The target was the exodeoxyribonuclease 7 small subunit from Alphaproteobacteria.

Target sequence: MTKKNDKLEIPSDIQKLSFEEGLLELEKIITQLEDGRVTLDESIDIYTRGSQLRVHCESKLKSAKEKIEKIIPLEDGSIESESVEID

Starting antibody Fv, with heavy (HC) and light (LC) chains each numbered sequentially: VH: EVQLVQSGGDLVQPGGSLRLSCAVSGFTGRFHDDTWVRQAPGRGLEWVSLIYAGGIIHYADSVKGRFTISRDNSKNTLYLQMNSLRVEDTAVYYCARSYHPTYTGDLREYWGQGTLVTVSS VL: DIQMTQSPSALSASVGDRVTITCQASQDVEKFVNWYQQKPGKAPKLLIYDSKNLYTGVPSRFSGGGSGTDFTFTISSLQPEDIATYYCHQDEDYPQTFGQGTKVELK

A model of the two together, with the target as the first chain:
């Protein structure tokens, strides 16, 4: 069994979610865990789903930050690039 | 065995209303999406609406404002409320449930057998 | 809206033939294309999801591939029970959309 990346894979239903949709799904998960009627097995499934959603949302944020940082140095070059451009 | 049992199809006049039901039995998954797909006689498949596990909802433009998808988890039943029906809404309506088991990622998808809605004056 | 254009719209083939159906998306849909089989009077049946993954219980003669905008569906050796209409479907963006279908007939 090749395990190295299997537990890190995000299911495709989660992969399709936007950041905002992922946050809404995560809020639903939190509500389910706060319900005192879930079994241990249900809690494990809910927690696993929440972790997958969190990783997905973090990945979306990271990608957005990288795009902003690439754009901001180009757009800020007229203002701040004089202090950081030259080696 | 997972079964999706559909009901509520009928003949209605333009401007009328109808509620379709899709009762799910034998399903033990937790994080599932539920979908309505329709097929006009002799035509291809058309996606109608979806409700995600967390409750996010999407509609096809042709049904927005007229159709409402909903779900009653206590009855394990999916609904489609159809208002202001038009002749072009005539179709077989299918419900479907999709779900990924928590650790495997393998998709499981289940379909109802369809119910006919006829909108005719 | 993302348009899914299937080709061909119909084909005739003999038992044992290799059948290929293509689907072109009007926008990048990554890997999120699914393939369905439908026989008259029956609900659609999922064969391939996320471009290349074989749905459980589906025979290995069915396969899919592609990413982005160009996708293929292949039956390596057509069997009589494969006579049906086949649809591609994208669920990357909303509204979800299907191709117009490809009717596969026995020659």
């Amino acid at each position: 069994m090749t395990k190295k990346n299997d537990k890190l894979e995000i299911p495709s239903d989660i992969q399709k979610l936007s950041f905002e949709e992922g946050l809404l799904e995560l809020e639903k998960i939190i509500t389910q865990l706060e319900d005192g009627r879930v079994t241990l097995d249900e809690s494990i499934d809910i927690y696993t789903r929440g972790s997958q959603l969190r990783v997905h949302c973090e990945s979306k944020l990271k990608s957005a930050k990288e795009k902003i940082e690439k754009i901001i140095p180009l757009e800020d070059g007229s203002i701040e690039s004089e202090s950081v451009e030259i080696d | 065995e997972v079964q999706l049992v559909q009901s509520g199809g009928d003949l209605v006049q333009p401007g009328g209303s109808l509620r379709l039901s899709c009762a799910v039995s034998g399903f033990t998954g937790r994080f599932h999406d539920d979908t309505w797909v329709r097929q006009a006689p002799g035509r291809g498949l058309e996606w109608v609406s979806l409700i995600y596990a967390g409750g996010i909802i999407h509609y096809a433009d042709s049904v927005k404002g007229r159709f409402t998808i909903s779900r009653d988890n206590s009855k394990n039943t999916l609904y489609l409320q159809m208002n202001s029906l038009r002749v072009e809404d005539t179709a077989v309506y299918y419900c479907a449930r999709s779900y990924h088991p928590t650790y495997t990622g393998d998709l499981r998808e289940y379909w109802g057998q369809g119910t006919l809605v006829t909108v005719s004056s | 809206d993302i348009q899914m254009t299937q080709s061909p719209s119909a084909l005739s083939a003999s038992v044992g033939d290799r059948v290929t159906i293509t689907c072109q998306a009007s926008q990048d849909v990554e890997k999120f294309v699914n393939w369905y089989q439908q026989k008259p009077g029956k609900a659609p049946k999922l064969l391939i999801y996320d471009s290349k993954n074989l749905y459980t219980g589906v025979p290995s003669r069915f396969s899919g591939g592609g990413s982005g905008t160009d996708f293929t569906f292949t039956i390596s050796s057509l069997q009589p029970e494969d006579i049906a209409t086949y649809y591609c479907h994208q669920d990357e963006d909303y509204p979800q959309t299907f191709g117009q279908g490809t009717k596969v007939e026995l020659k």

All structures and binding effects described here were computed rather than measured.

## Variant 1: HC Tyr52Phe/LC Asp91Val

HC Tyr52 rested against target Leu17, and LC Asp91 formed a salt bridge with target Lys16. The variant was predicted to engage the target less strongly than the starting design, which served as the baseline. It could not be placed reliably on the target. Losing the charge pair was a plausible cause, although the missing tyrosine hydroxyl may also have mattered.

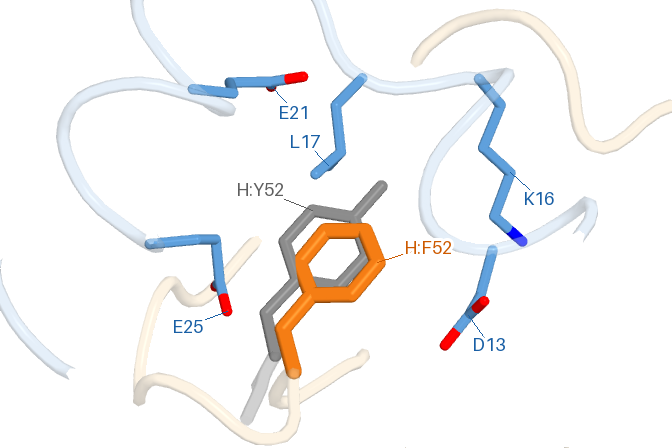
HC Tyr52Phe, with the old side chain gray, the new one orange, and target Asp13, Lys16, Leu17, Glu21 and Glu25 blue. Each close-up shows one of several predicted models, with close polar atoms joined by dashes; the text follows the consensus of the predictions, so the two can differ.

## Variant 2: LC Phe32Leu/LC Asp91Thr

LC Phe32, in CDR-L1, lay against target Gln15 and Lys16, the lysine paired with LC Asp91. The variant was a worse predicted binder than the baseline. Its position was uncertain, but removing both a ring and a negative charge probably left Lys16 poorly accommodated.

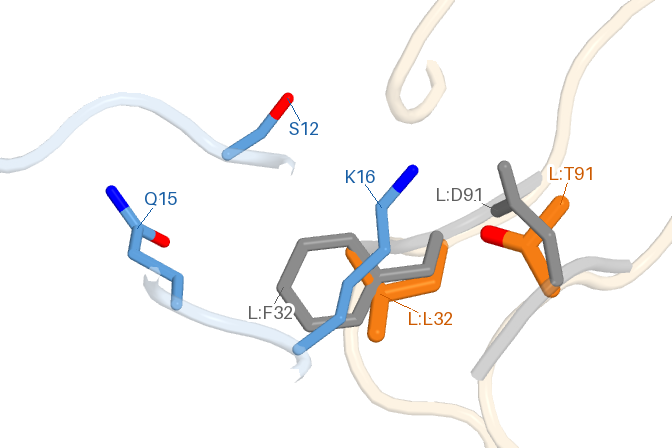
LC Phe32Leu/LC Asp91Thr overlaid on the baseline pose, with target Ser12, Gln15 and Lys16.

## Variant 3: HC Asp33Ser/HC Ala53Val

HC Asp33 sat near the like-charged target Asp13, while HC Ala53 grazed target Glu25. Predicted affinity stayed about level, and the baseline was kept. Neither new residue made a lasting contact. Elsewhere, HC Thr102 gained a hydrogen bond to target Asp45 and HC Ile56 lost touch with target Leu24, so gains and losses may have cancelled.

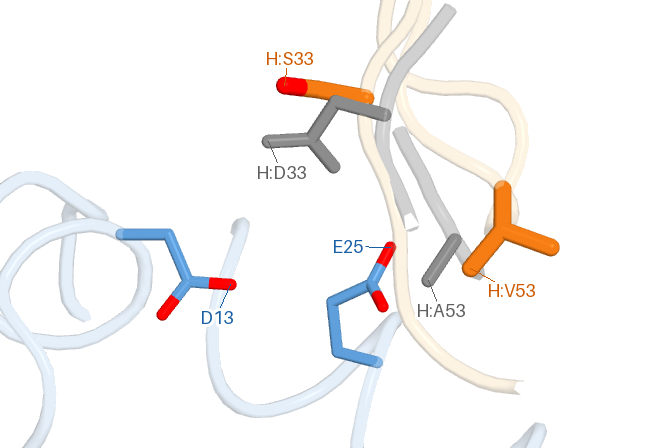
HC Asp33Ser/HC Ala53Val with target Asp13 and Glu25.

## Variant 4: HC Ala53Val/HC Tyr103Leu

The same valine was combined with a substitution at HC Tyr103, which touched and hydrogen-bonded to target Thr48. The computed verdict was unfavorable, and no dependable arrangement emerged. Leucine could not supply that hydrogen bond, but neither substitution was tested alone, leaving the cause open.

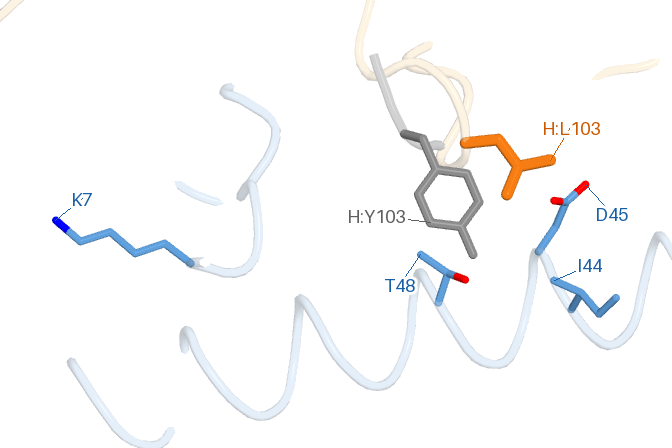
HC Tyr103Leu with target Lys7, Ile44, Asp45 and Thr48.

## Variant 5: HC Arg30Ile

HC Arg30, in CDR-H1, formed salt bridges with target Glu42 and Asp45 and leaned on Ile46. With isoleucine, the complex was expected to form about as readily, so arginine stayed. Isoleucine fitted against the same residues, and HC Thr102 gained a hydrogen bond to Asp45, perhaps offsetting the lost salt bridges.

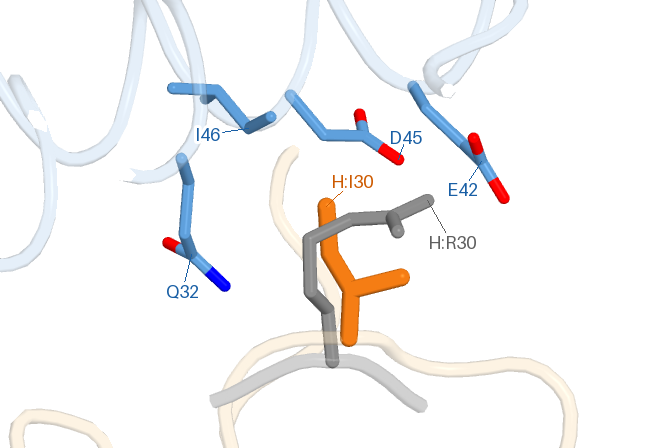
HC Arg30Ile with target Gln32, Glu42, Asp45 and Ile46.

## Variant 6: HC His100Tyr

HC His100, in CDR-H3, contacted target Pro11 and Asp13. As modelled, the variant engaged the target about as strongly as the baseline and was not adopted. Tyrosine kept those contacts and reached target Ser12, suggesting that either ring could cover this patch.

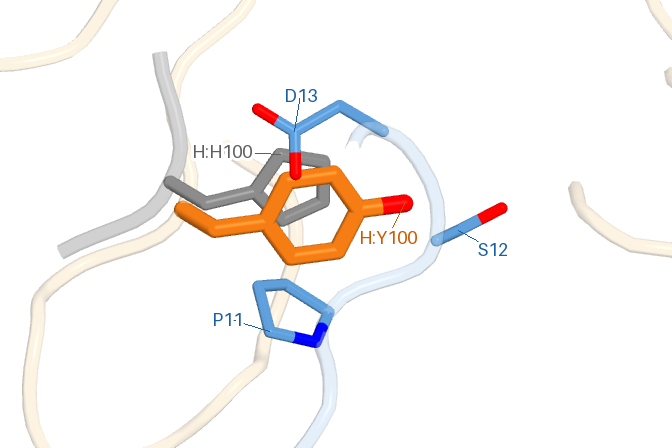
HC His100Tyr with target Pro11, Ser12 and Asp13.

## Variant 7: HC Gly54Trp

The backbone of HC Gly54, in CDR-H2, hydrogen-bonded to target Glu25. The variant was predicted to be a worse binder than the baseline and had no well-defined placement. Glycine permits close approach and unusual backbone angles, either of which tryptophan may have hindered.

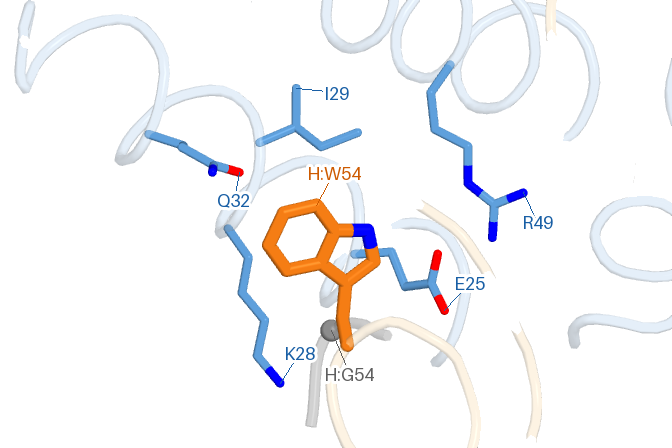
HC Gly54Trp with target Glu25, Lys28, Ile29, Gln32 and Arg49.

## Variant 8: HC Gly54Lys/LC Phe32Tyr

This variant replaced the glycine facing target Glu25 and the ring lying on target Gln15 and Lys16. Computed affinity fell, and the new contacts could not be trusted. Lysine might seem suited to a nearby glutamate, but losing glycine may have cost more. The added tyrosine hydroxyl could also have contributed.

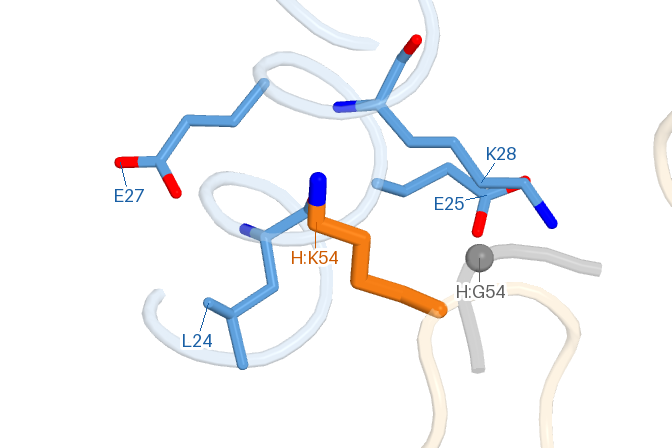
HC Gly54Lys with target Leu24, Glu25, Glu27 and Lys28.

## Variant 9: HC Arg30Val/HC Gly55Asn

HC Arg30 engaged target Glu42, Asp45 and Ile46, whereas HC Gly55 only brushed target Glu25. The predicted verdict was unfavorable, with no reliable binding geometry. Since isoleucine had been tolerated at HC position 30, charge loss alone seemed an unlikely explanation. Valine may have been too short, or asparagine may have disturbed CDR-H2.

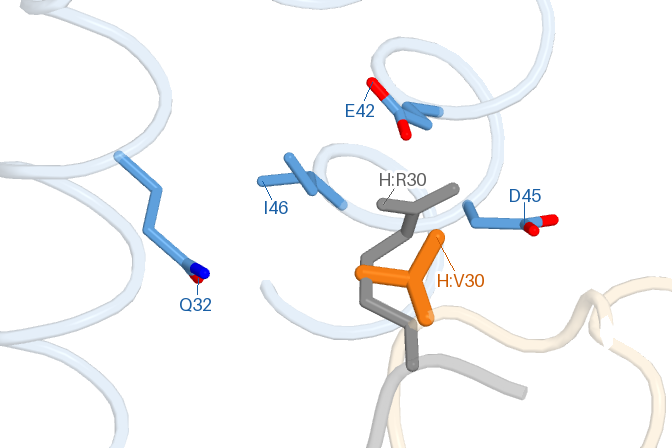
HC Arg30Val with target Gln32, Glu42, Asp45 and Ile46.

## Variant 10: HC Ala53Pro/HC Glu109Asp

HC Ala53 skimmed target Glu25, and HC Glu109 had no consistent target partner. After both substitutions, the complex was expected to form more readily, and this became the baseline. Proline touched target Glu25 and Arg49 only lightly and aspartate found no partner, so contacts did not explain the gain. Proline may have steadied the loop by restricting its backbone, but either substitution could have been responsible.

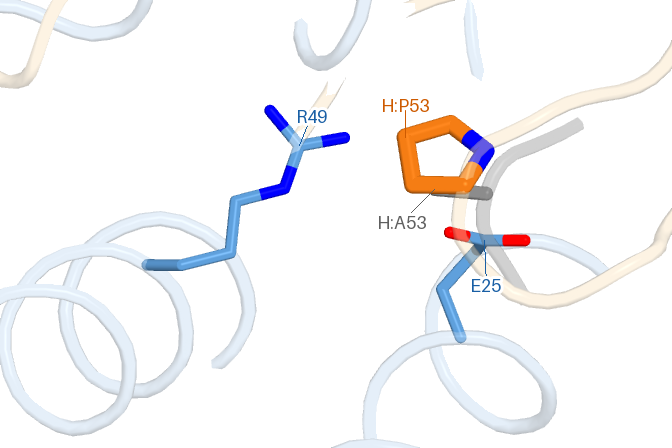
HC Ala53Pro with target Glu25 and Arg49.

## Variant 11: HC Ile56Tyr

HC Ile56, in CDR-H2, lay along a target helix at Glu21, Leu24 and Glu25. The variant was predicted to engage the target more strongly than the baseline and replaced it.

Tyrosine covered target Glu20, Glu21 and Leu24, and HC Tyr52 also reached Glu21. A broad ring with a polar tip probably suited this mix of acidic and nonpolar surface. HC Asp33 no longer sat close to target Asp13, though HC Gly54 lost its bond to target Glu25 and HC His100 its contact with target Pro11.

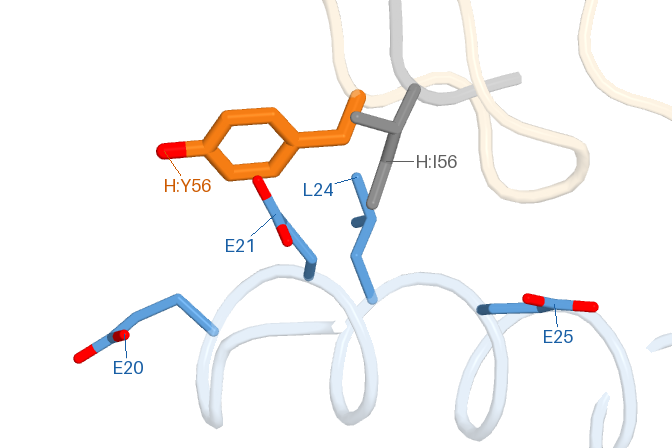
HC Ile56Tyr with target Glu20, Glu21, Leu24 and Glu25.

## Variant 12: HC His100Tyr/LC Asp50Thr

Both original residues hydrogen-bonded to target Ser12. HC His100 also touched target Asp13, and LC Asp50 now formed a salt bridge with target Lys16. The variant was a worse predicted binder than the baseline. Tyrosine lay against Ser12 and Asp13 without hydrogen bonding, while threonine scarcely reached Ser12. The lost polar contacts probably mattered. Tyrosine's earlier neutrality pointed toward LC Asp50Thr, although the baseline had since changed.

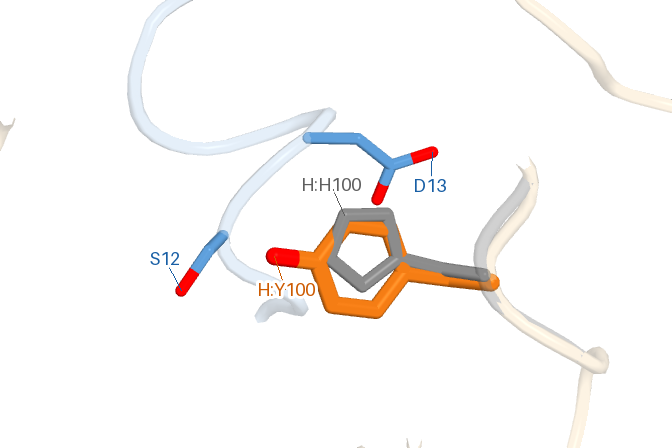
HC His100Tyr with target Ser12 and Asp13.

## Variant 13: HC Gly105Leu/LC Glu92Leu

Neither HC Gly105 in CDR-H3 nor LC Glu92 in CDR-L3 consistently touched the target. Predicted affinity rose, and both substitutions entered the baseline.

HC Leu105 met target loop residues Glu9 and Pro11, while LC Leu92 settled against target Lys16. Charged side chains have hydrocarbon stems, so either leucine may have helped by burying nonpolar surface. HC His100 also regained Pro11 and bonded to the target Asp13 backbone, and LC Phe32 regained target Gln15, while LC Asp50 lost its salt bridge.

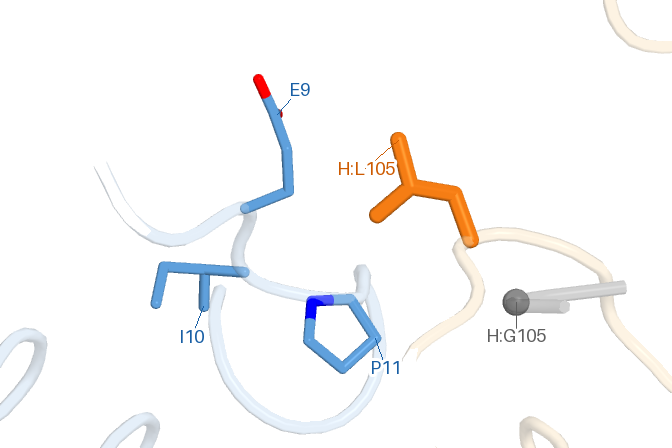
HC Gly105Leu with target Glu9, Ile10 and Pro11.

## Variant 14: HC Asp106Glu

HC Asp106, in CDR-H3, had no regular target contact. The computed verdict was neutral, and the baseline stood. Glutamate likewise found no partner, which probably made its extra length unimportant. HC His100 lost its bond to the target Asp13 backbone at no evident cost.

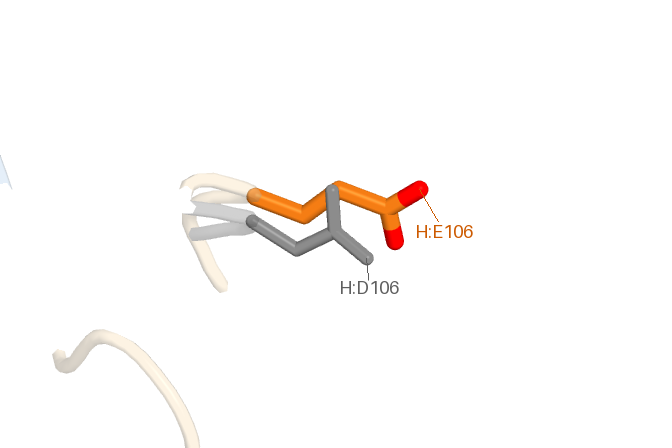
HC Asp106Glu, with no target residue near enough to draw.

## Variant 15: HC Gly54Arg/LC Asp91Tyr

HC Gly54 now only grazed target Leu24, Glu25 and Lys28, while LC Asp91 retained its salt bridge with target Lys16. With these substitutions, the complex was expected to form far less readily.

Yet arginine lay against Glu25 and Lys28, made backbone hydrogen bonds with them and bonded to target Gln32. LC Tyr91 and HC Tyr52 touched Lys16, and LC Tyr94 hydrogen-bonded to it. Against these gains, the salt bridge disappeared, as did the bond from HC His100 to the target Asp13 backbone. The added contacts apparently could not repay the loss of the charge pair, the glycine, or both.

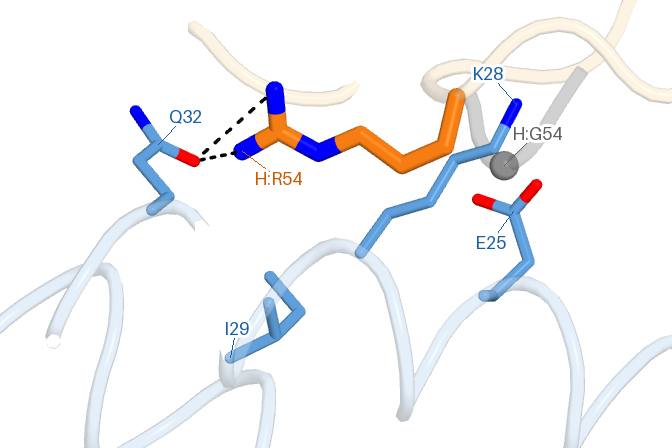
HC Gly54Arg with target Glu25, Lys28, Ile29 and Gln32.

## Variant 16: HC Tyr103Asp

HC Tyr103, in CDR-H3, rested on target Thr48. The variant was predicted to engage the target about as strongly as the baseline and was not kept. Aspartate made no persistent contact, and HC His100 lost its bond to the target Asp13 backbone. The ring therefore seemed to contribute little in this baseline.

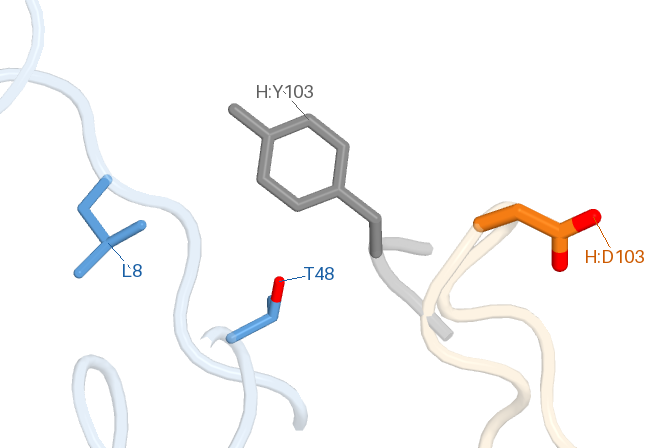
HC Tyr103Asp with target Leu8 and Thr48.

## The final design and what the predictions favored

Variant 13 was best overall, carrying HC Ala53Pro/Ile56Tyr/Gly105Leu/Glu109Asp and LC Glu92Leu. It was predicted to bind far better than the starting design, with moderate confidence in its modelled interface.

Final sequence: VH: EVQLVQSGGDLVQPGGSLRLSCAVSGFTGRFHDDTWVRQAPGRGLEWVSLIYPGGYIHYADSVKGRFTISRDNSKNTLYLQMNSLRVEDTAVYYCARSYHPTYTLDLRDYWGQGTLVTVSS VL: DIQMTQSPSALSASVGDRVTITCQASQDVEKFVNWYQQKPGKAPKLLIYDSKNLYTGVPSRFSGGGSGTDFTFTISSLQPEDIATYYCHQDLDYPQTFGQGTKVELK

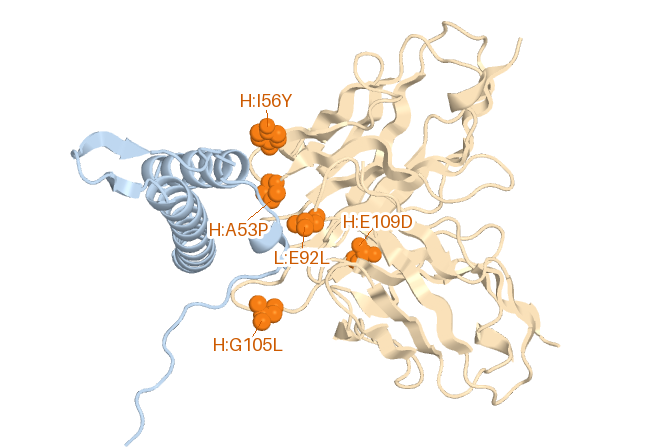
The final complex, with the target pale blue, the binder pale orange and the substituted side chains as orange spheres.

The predictions favored surrounding target Lys16 with an acid at LC Asp91, a ring at LC Phe32 and a nonpolar side chain at LC Leu92. Nearby, the best design offered target Ser12 hydrogen bonds from LC Asp50 and HC His100, and covered target Pro11 with HC Leu105. Along the target helix bearing Glu21 and Leu24, tyrosine at HC position 56 gave the only gain traced to a single substitution. It sat alongside HC Tyr52, Pro53 and His58, though the proline, like each leucine, was tested only in a pair.

HC Phe31 and Arg30 covered target Ile46, with isoleucine an acceptable replacement for the arginine. HC positions 103 and 106 tolerated aspartate and glutamate, respectively. The predictions argued against large side chains at HC position 54. Less directly, because the evidence came from paired substitutions, they also argued against replacing HC Gly55 or LC Phe32, and against removing the acids at LC positions 50 and 91.